User: The target is antibiotic biosynthesis monooxygenase: MIGRHWRGLAYRERADAYQEHLERHTLPQLRSIPGHRGAYVLRREQRDEVEFVVLTLWDSLEAVRLFAGDEYETAVVPAEARELLLTFDEKVVHYQVAIEQSPALRG

The starting antibody Fv, numbered sequentially along each chain: VH: EVQLQQSGAELVRAGSSVKMSCKASGYDFTRGSMNWVKQRPGQGLEWIGYIIPRDDDTKYNEKFKGKTTLTVDKSSSTAYMQLRSLTSEDSAVYFCARYYFEKPSDDTEYWGQGTTLTVSS VL: DIQMTQTTSSLSASLGDRVTISCRASQDIFKYLNWYQQKPDGTVKLLIYYASKLQSGVPSRFSGSGSGTDYSLTISNLEQEDIATYFCQQTFRFPDTFGGGTKLEIK

Co-folded model of the target and the binder:
Amino acid sequence: MIGRHWRGLAYRERADAYQEHLERHTLPQLRSIPGHRGAYVLRREQRDEVEFVVLTLWDSLEAVRLFAGDEYETAVVPAEARELLLTFDEKVVHYQVAIEQSPALRG
Amino acid sequence: EVQLQQSGAELVRAGSSVKMSCKASGYDFTRGSMNWVKQRPGQGLEWIGYIIPRDDDTKYNEKFKGKTTLTVDKSSSTAYMQLRSLTSEDSAVYFCARYYFEKPSDDTEYWGQGTTLTVSS
Amino acid sequence: DIQMTQTTSSLSASLGDRVTISCRASQDIFKYLNWYQQKPDGTVKLLIYYASKLQSGVPSRFSGSGSGTDYSLTISNLEQEDIATYFCQQTFRFPDTFGGGTKLEIK
């Protein structure tokens, strides 16, 4: 299993709009791709900006290529999202998932 | 070519249920999402929800939760929408609509021809 | 839910005219706005996405503009085939919502 790590910063006043972009556009798109296994959108408030970490989980690098193309180390940031972000990783980092531990989920 | 063929017009009695279909061709049905849209004269267009054929996951507009059930049959590349407890408010044209993801920036959308539902009292 | 308003329900214009159709959102939608054309036979096509981006295959006489809560569709050099109803849609936040439509007729 592959973890694809991306980081970006948004101005405080645009952070909620960027989170909406992820929820309305990015995450639904990812769910339709074979080999996509899940995503975490992590958010940390800072003084004048909000940091986002998006960790997406994939069966393999081939599955990542269905999303990101052959240049899969380049971040996929649509023009619409770029307008909401102050700065962001132009390159993403891929990790081998060495250990996955999750408690049973109760609703 | 991508094509969404919807089932024919329906005339049904209030209180009953109806199930309409949207048959897809010309693309890999397991990729992307299938959206459903209601159009009433004077009410405009309303987004009902979507289903992702790959894993049967759904998202509904809260207004239509309990009224609608979205399903797919991957073997026939067909999406279905069931409406229950029909009233005159359900009389409308219903569209299926799909956009195809080759890459994140692919914005191509395709719409079916619509299915007219008339609910009689 | 985000309410979308098209205050003009119908418009008459002559061939070759320039027409502008307005759409207002109940809150900032960060240019996540689409324009659709519905022909008299019921056929629906996407014209404009992200407020101003022209969908592939759509004639360049169609253009979109706006930001915040106020958006417009402009058709220059009106042609007979442009007889249709035009809808705006916000795609910023679920549920997606549509304007009431503006019917365009040729004099």

Expert: Every structure and change in binding described here is a prediction, not a measurement.

User: What does heavy-chain Y50F + light-chain T91R do?

Expert: This candidate is predicted to bind more weakly. Light-chain Arg91 keeps the backbone hydrogen bond to target His25 and adds one to target Arg24, but brings its own positive charge close to that arginine. Heavy-chain Phe50 loses the tyrosine's faint contact with target Pro28. Repulsion is a plausible cause, though the mutations are not separated. The starting design remains the parent.

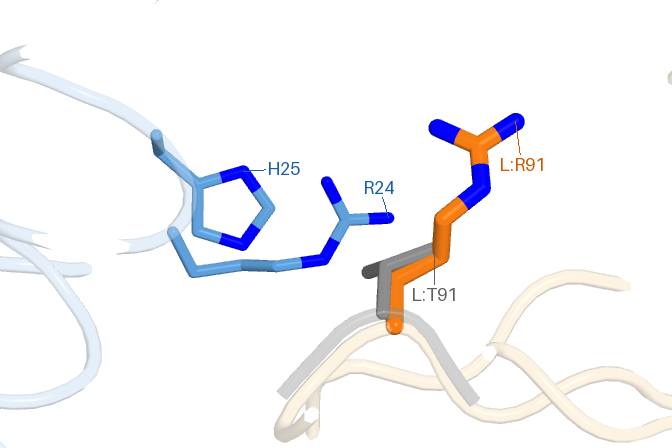
Light-chain T91R near target Arg24 and His25, with the old side chain gray, the new one orange and target residues blue. Throughout, dashed lines are the polar contacts of just the one model drawn; only those that persist from model to model count as bonds in the text.

User: And light-chain F30Y?

Expert: Predicted binding is about the same, so the parent stays. Either ring rests against target Ala17, and the added hydroxyl finds no partner.

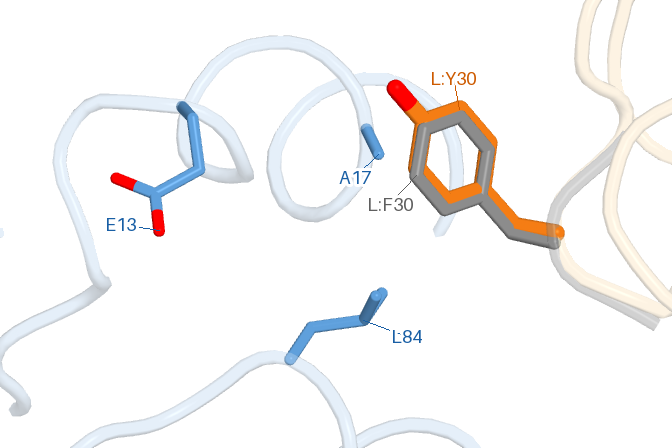
Light-chain F30Y with target Glu13, Ala17 and Leu84.

User: What about heavy-chain G32D + light-chain F30L + light-chain F92R?

Expert: It is far less likely to bind, by the model, and is dropped. In the parent, both light-chain phenylalanines lie against target Ala17, with Phe92 also reaching Glu20, while heavy-chain Gly32 grazes target Ser32. Removing both rings or crowding the glycine's space could hurt, but the candidate has no reliable pose to check.

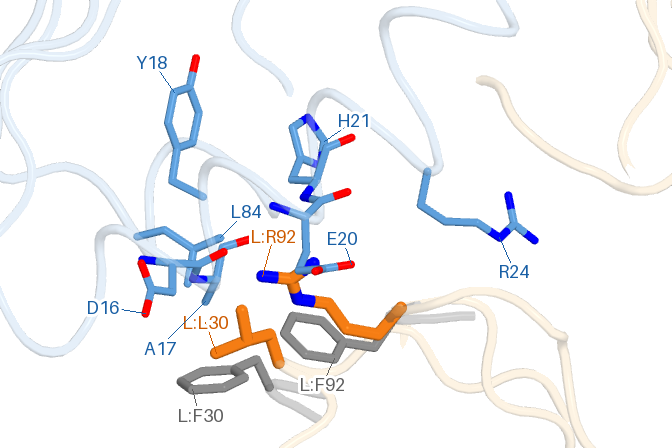
Light-chain F92R and F30L overlaid on the parent's pose, near target Ala17 and Glu20.

User: How does heavy-chain D57L + E102N + P104T fare?

Expert: It is predicted to bind more weakly, and the parent stands. Leu57 still touches target Arg31 but cannot form the aspartate's salt bridge. Thr104 gives up the proline's packing against target Phe67 and Val76, and Asn102 only brushes target Gln29. Heavy-chain Arg54 also loses its hydrogen bond to the target backbone. Any of these losses could contribute.

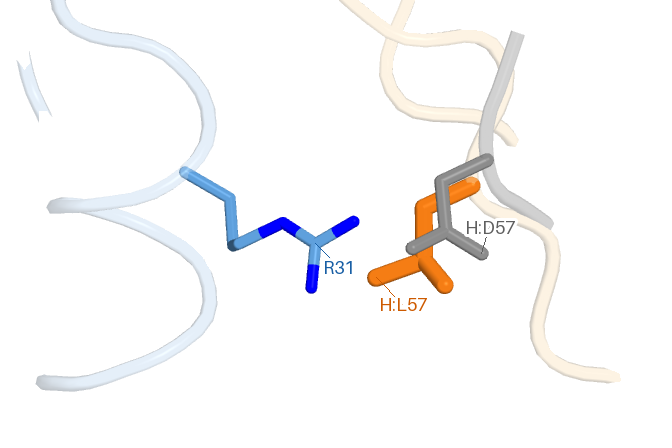
Heavy-chain D57L beside target Arg31.

User: What happens with heavy-chain E102F + light-chain T91N?

Expert: This candidate is predicted to bind more tightly and becomes the parent. Heavy-chain Glu102 in CDR-H3 has no lasting contact, whereas phenylalanine settles against target Thr26 and Gln29. Light-chain Asn91 keeps the backbone hydrogen bond to target His25 and now packs against it too. The added packing may explain the gain, but neither mutation can take sole credit.

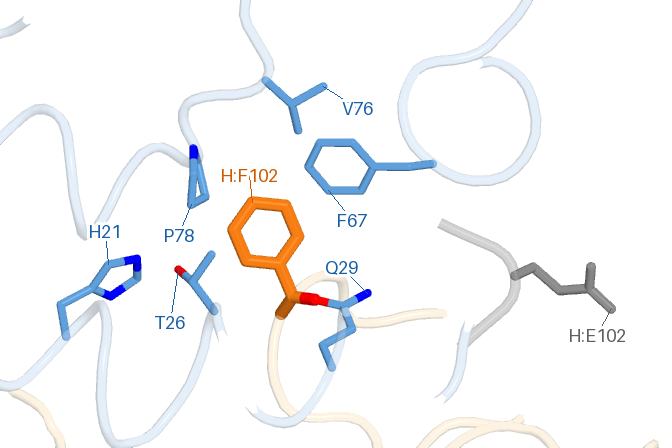
Heavy-chain E102F near target Thr26 and Gln29, with the earlier binder overlaid on the new pose.

User: And light-chain R93K?

Expert: Predicted binding hardly moves, and the parent is kept. Lysine still lies against target Glu20 but lacks the arginine's salt bridge, suggesting that this bridge adds little.

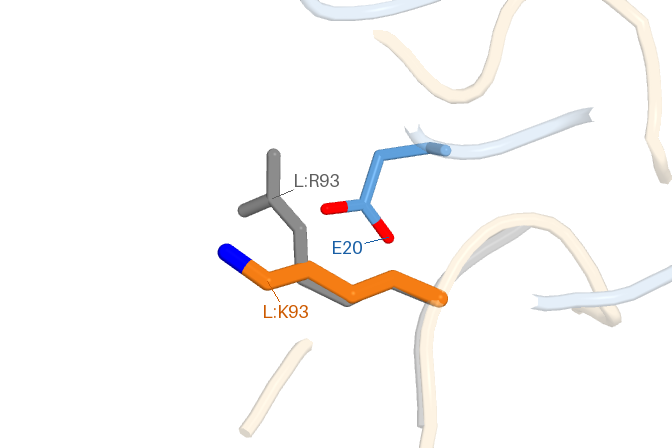
Light-chain R93K beside target Glu20.

User: What about heavy-chain F102T + light-chain N91H + light-chain R93N?

Expert: The model makes it far less likely to bind, so it is set aside. It replaces the heavy-chain ring on target Thr26 and Gln29, the light-chain asparagine on target His25, and the positive charge beside target Glu20. No dependable pose emerges, leaving the cause open.

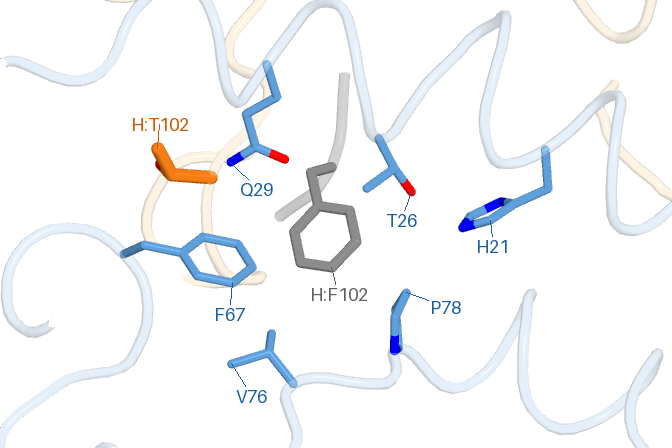
Heavy-chain F102T overlaid on the parent's pose, near target Thr26 and Gln29.

User: How about heavy-chain R31S + heavy-chain F102R + light-chain D96L?

Expert: It is predicted to bind much more weakly and is discarded. Light-chain Leu96 touches target Arg24 but loses the salt bridge, leaving that charge without its partner. Heavy-chain Arg102 only skims target Gln29, and light-chain Asn91 stops packing against target His25. Heavy-chain position 31 grazes target Ser32 either way, so the other two mutations look more suspect.

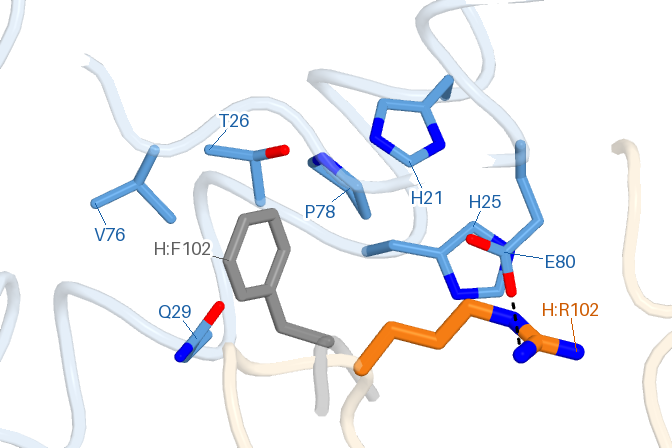
Heavy-chain F102R near target His25, Thr26 and Gln29.

User: What does heavy-chain R54N do?

Expert: It is predicted to bind more tightly, making it the new parent. Arg54 in CDR-H2 spreads over target Ser32, Ile33 and Pro34 and hydrogen-bonds to the Ser32 backbone. Asparagine keeps the Ser32 contact and bonds to the backbone of target Arg31, while heavy-chain Asp55 now packs against that arginine. A small, neutral side chain may suit this helix end by offering a hydrogen bond without another positive charge near target Arg31.

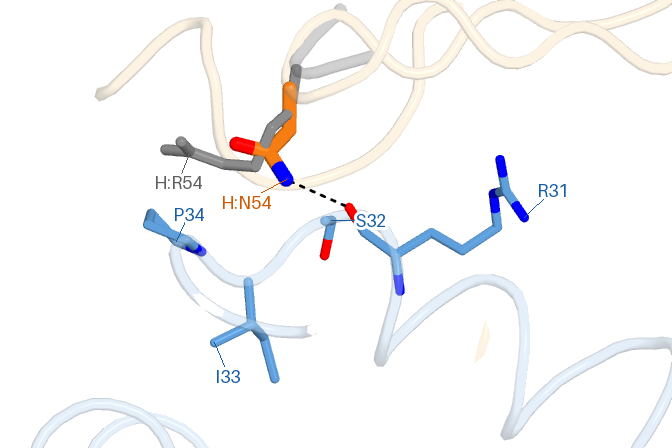
Heavy-chain R54N with target Arg31, Ser32, Ile33 and Pro34.

User: And heavy-chain R31E + D57N + F102L?

Expert: The candidate is about as likely to bind, by the model, and the parent stays. Asn57 replaces the salt bridge to target Arg31 with a hydrogen bond, Leu102 loses the ring's contacts with target Gln29 and Pro78, and heavy-chain Glu31 remains peripheral. A polar partner may be enough at position 57, although the mutations could offset one another.

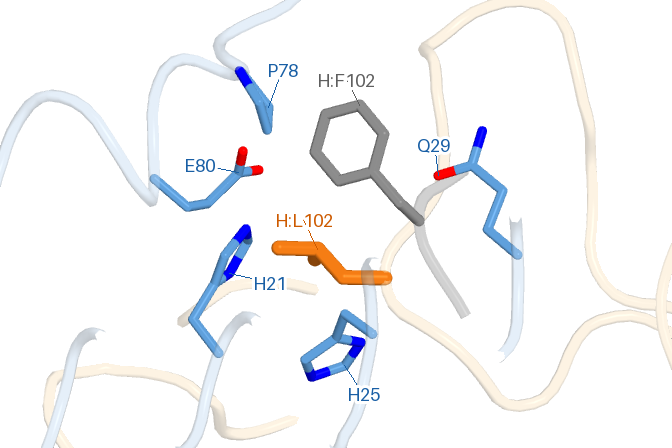
Heavy-chain F102L near target Gln29 and Pro78.

User: What about heavy-chain Y50F + D55I + F101W?

Expert: Weaker binding is predicted, so nothing carries forward. Ile55 touches target Arg31 without the aspartate's salt bridge. Trp101 packs against target Pro28 and Gln29 but loses the contact and backbone hydrogen bond with target His25. Phe50 sits more firmly on target Pro28, apparently too little to make up for those losses.

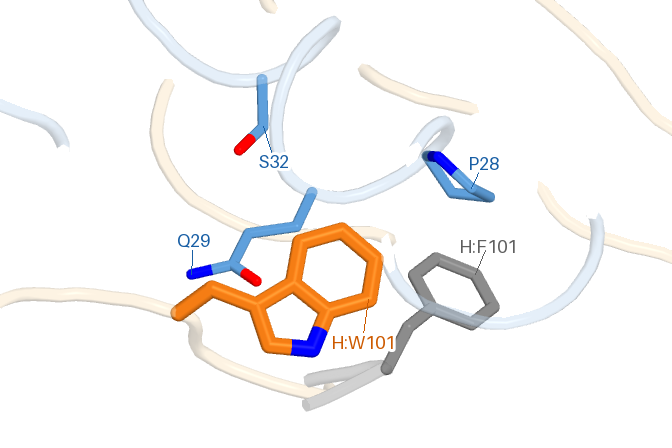
Heavy-chain F101W near target Pro28, Gln29 and Ser32, with the parent overlaid on the new pose.

User: How does heavy-chain G32D + I52E + D55N fare?

Expert: By the model, it is far less likely to bind, and it is rejected. The parent's Ile52 nestles against target Pro28, Arg31 and Ser32, where a charged glutamate could be costly to bury. Asn55 cannot keep the salt bridge to target Arg31, and Asp32 adds bulk near target Ser32. These remain guesses because the pose is uncertain.

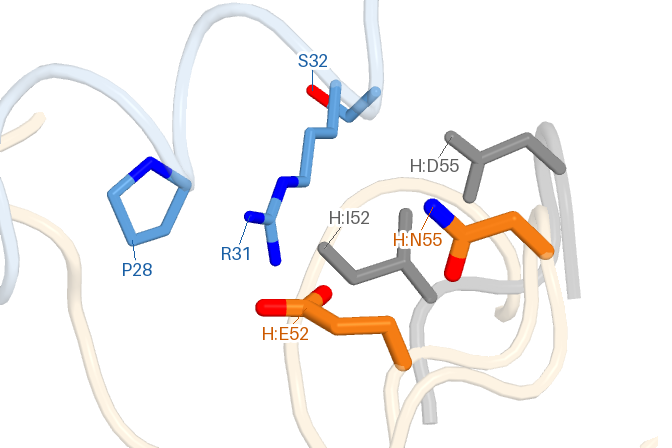
Heavy-chain I52E and D55N with target Pro28, Arg31 and Ser32.

User: What does light-chain R93K do in this parent?

Expert: Predicted binding is again essentially unchanged, and the mutation is not kept. Here both side chains simply lie against target Glu20. Heavy-chain Asn54 gains a hydrogen bond to the target Ile33 backbone, without evident benefit.

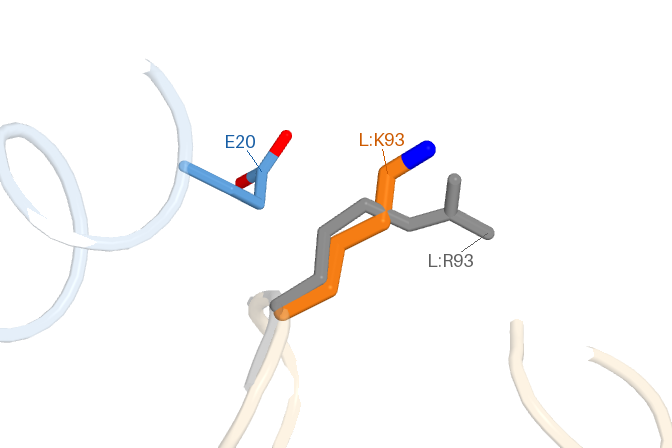
Light-chain R93K next to target Glu20.

User: And heavy-chain T30I + heavy-chain D57E + light-chain Y49H?

Expert: This candidate is predicted to bind more tightly and takes over as parent. Heavy-chain Ile30 packs against target Pro34, a nonpolar match, where threonine only grazes target Ser32. Heavy-chain Glu57 preserves the salt bridge to target Arg31, and light-chain His49, in the framework, just reaches target Glu80. Heavy-chain Arg31 and Asn54 also gain hydrogen bonds to the backbones of target Leu66 and Ile33, respectively. Which mutation matters most is unresolved.

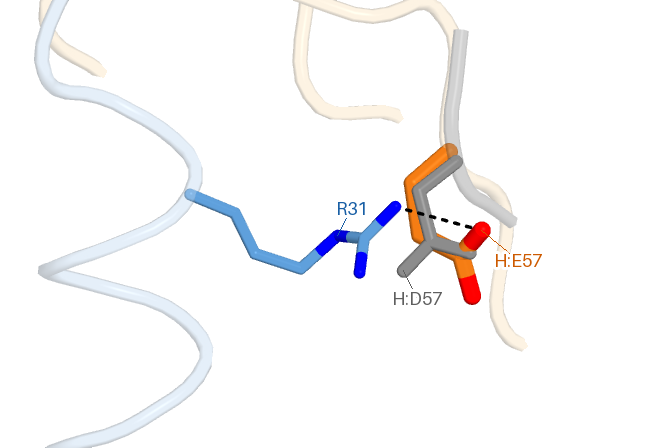
Heavy-chain D57E beside target Arg31.

User: What happens with heavy-chain R31M + N54Y + F102L?

Expert: It is predicted to bind more weakly, leaving the parent in place. Met31 still touches target Pro34 but loses the hydrogen bond to target Leu66. Tyr54 trades bonds to the backbones of target Arg31 and Ile33 for one to Gly35, plus packing on Ile33 and Pro34. Leu102 loses contact with target His25, Pro78 and Glu80. The lost hydrogen bonds are one possible cause.

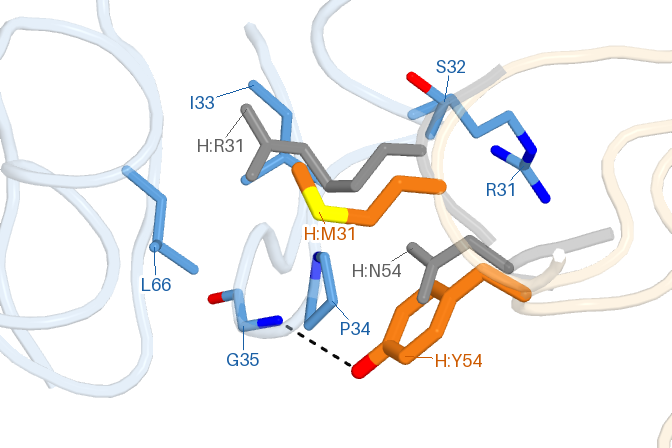
Heavy-chain N54Y and R31M near target Arg31, Ile33, Pro34, Gly35 and Leu66.

User: What about heavy-chain F102S alone?

Expert: It is predicted to bind about equally well, and the parent is retained. Serine gives up the packing against target His25, Pro78 and Glu80, and only brushes Gln29 and Pro78. The ring therefore seems dispensable here. The earlier gain may owe more to removing heavy-chain Glu102 or adding light-chain Asn91.

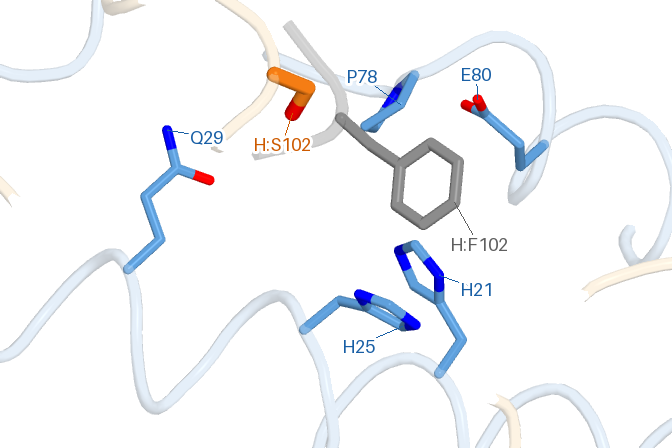
Heavy-chain F102S near target His25, Gln29, Pro78 and Glu80.

User: And light-chain D96T?

Expert: The prediction is weaker binding, so Asp96 stays. Threonine hardly reaches target Arg24, and the salt bridge disappears. Light-chain Asn91 picks up a hydrogen bond to that arginine, apparently an inadequate substitute. This single mutation points to a need for negative charge here, consistent with the leucine candidate.

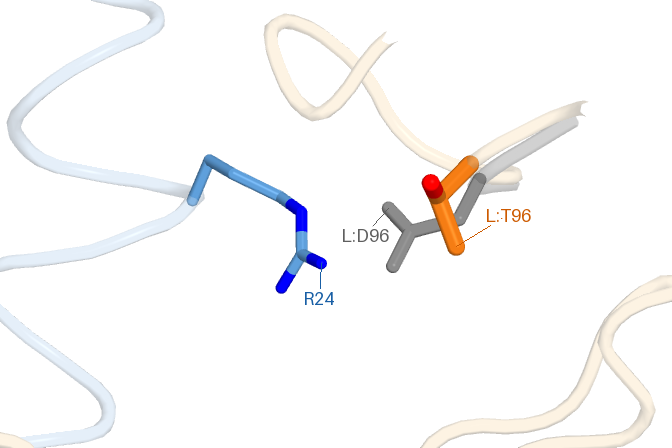
Light-chain D96T beside target Arg24.

User: How does heavy-chain N54R + light-chain F30Y + light-chain D96T fare?

Expert: It is predicted to bind far more weakly and is not kept. Light-chain Thr96 again loses the bridge to target Arg24, while light-chain Tyr30 adds contact with target Leu84. Heavy-chain Arg54 hydrogen-bonds to the backbones of target Arg31, Ile33 and His36, but heavy-chain Arg31 loses its bond to target Leu66, and heavy-chain Asp55 stops packing against target Arg31. The single-mutation results at positions 54 and 96 suggest that two penalties combine, despite the arginine's extra contacts.

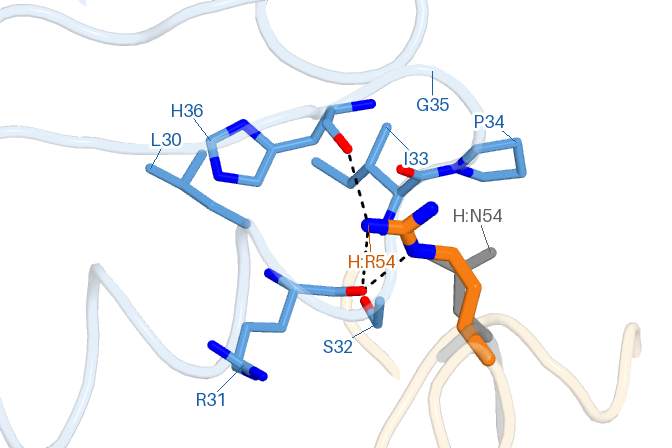
Heavy-chain N54R along target Arg31 through His36.

User: Which design comes out best, and what does this target want?

Expert: The best carries heavy-chain T30I + R54N + D57E + E102F and light-chain Y49H + T91N. It is predicted to bind far more tightly than the start, with a confidently modelled interface.

Its sequence: VH: EVQLQQSGAELVRAGSSVKMSCKASGYDFIRGSMNWVKQRPGQGLEWIGYIIPNDDETKYNEKFKGKTTLTVDKSSSTAYMQLRSLTSEDSAVYFCARYYFFKPSDDTEYWGQGTTLTVSS VL: DIQMTQTTSSLSASLGDRVTISCRASQDIFKYLNWYQQKPDGTVKLLIHYASKLQSGVPSRFSGSGSGTDYSLTISNLEQEDIATYFCQQNFRFPDTFGGGTKLEIK

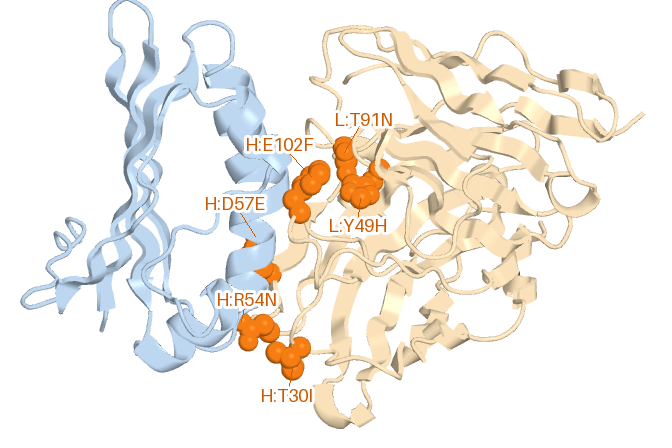
The final complex, with the target pale blue, the binder pale orange and side chains that differ from the start as orange spheres.

The predictions favor acidic partners for two helical target arginines: light-chain Asp96 for Arg24, and heavy-chain Asp55 and Glu57 for Arg31, though position 57 may tolerate asparagine. They also favor small, neutral, polar residues at heavy-chain 54, by the target's helix end, and light-chain 91, by target His25. The clearest evidence is for Asp96 and Asn54, each tested alone.

Nonpolar packing comes from heavy-chain Ile30 on target Pro34, heavy-chain Ile52 and Phe101 around target Pro28 to Ser32, and light-chain Phe30 and Phe92 on target Ala17. Light-chain Tyr32 hydrogen-bonds to target His21, and light-chain Lys31 and Tyr50 engage target Glu83, though these three are untested. There is latitude for serine at heavy-chain 102, tyrosine at light-chain 30 and lysine at light-chain 93.

The predictions disfavor arginine at heavy-chain 54 and removing the acid at light-chain 96. Less certainly, since these mutations come only in combinations, they argue against arginine at light-chain 91 or 92, acids at heavy-chain 32 or 52, and hydrophobic replacements for the acids facing target Arg31.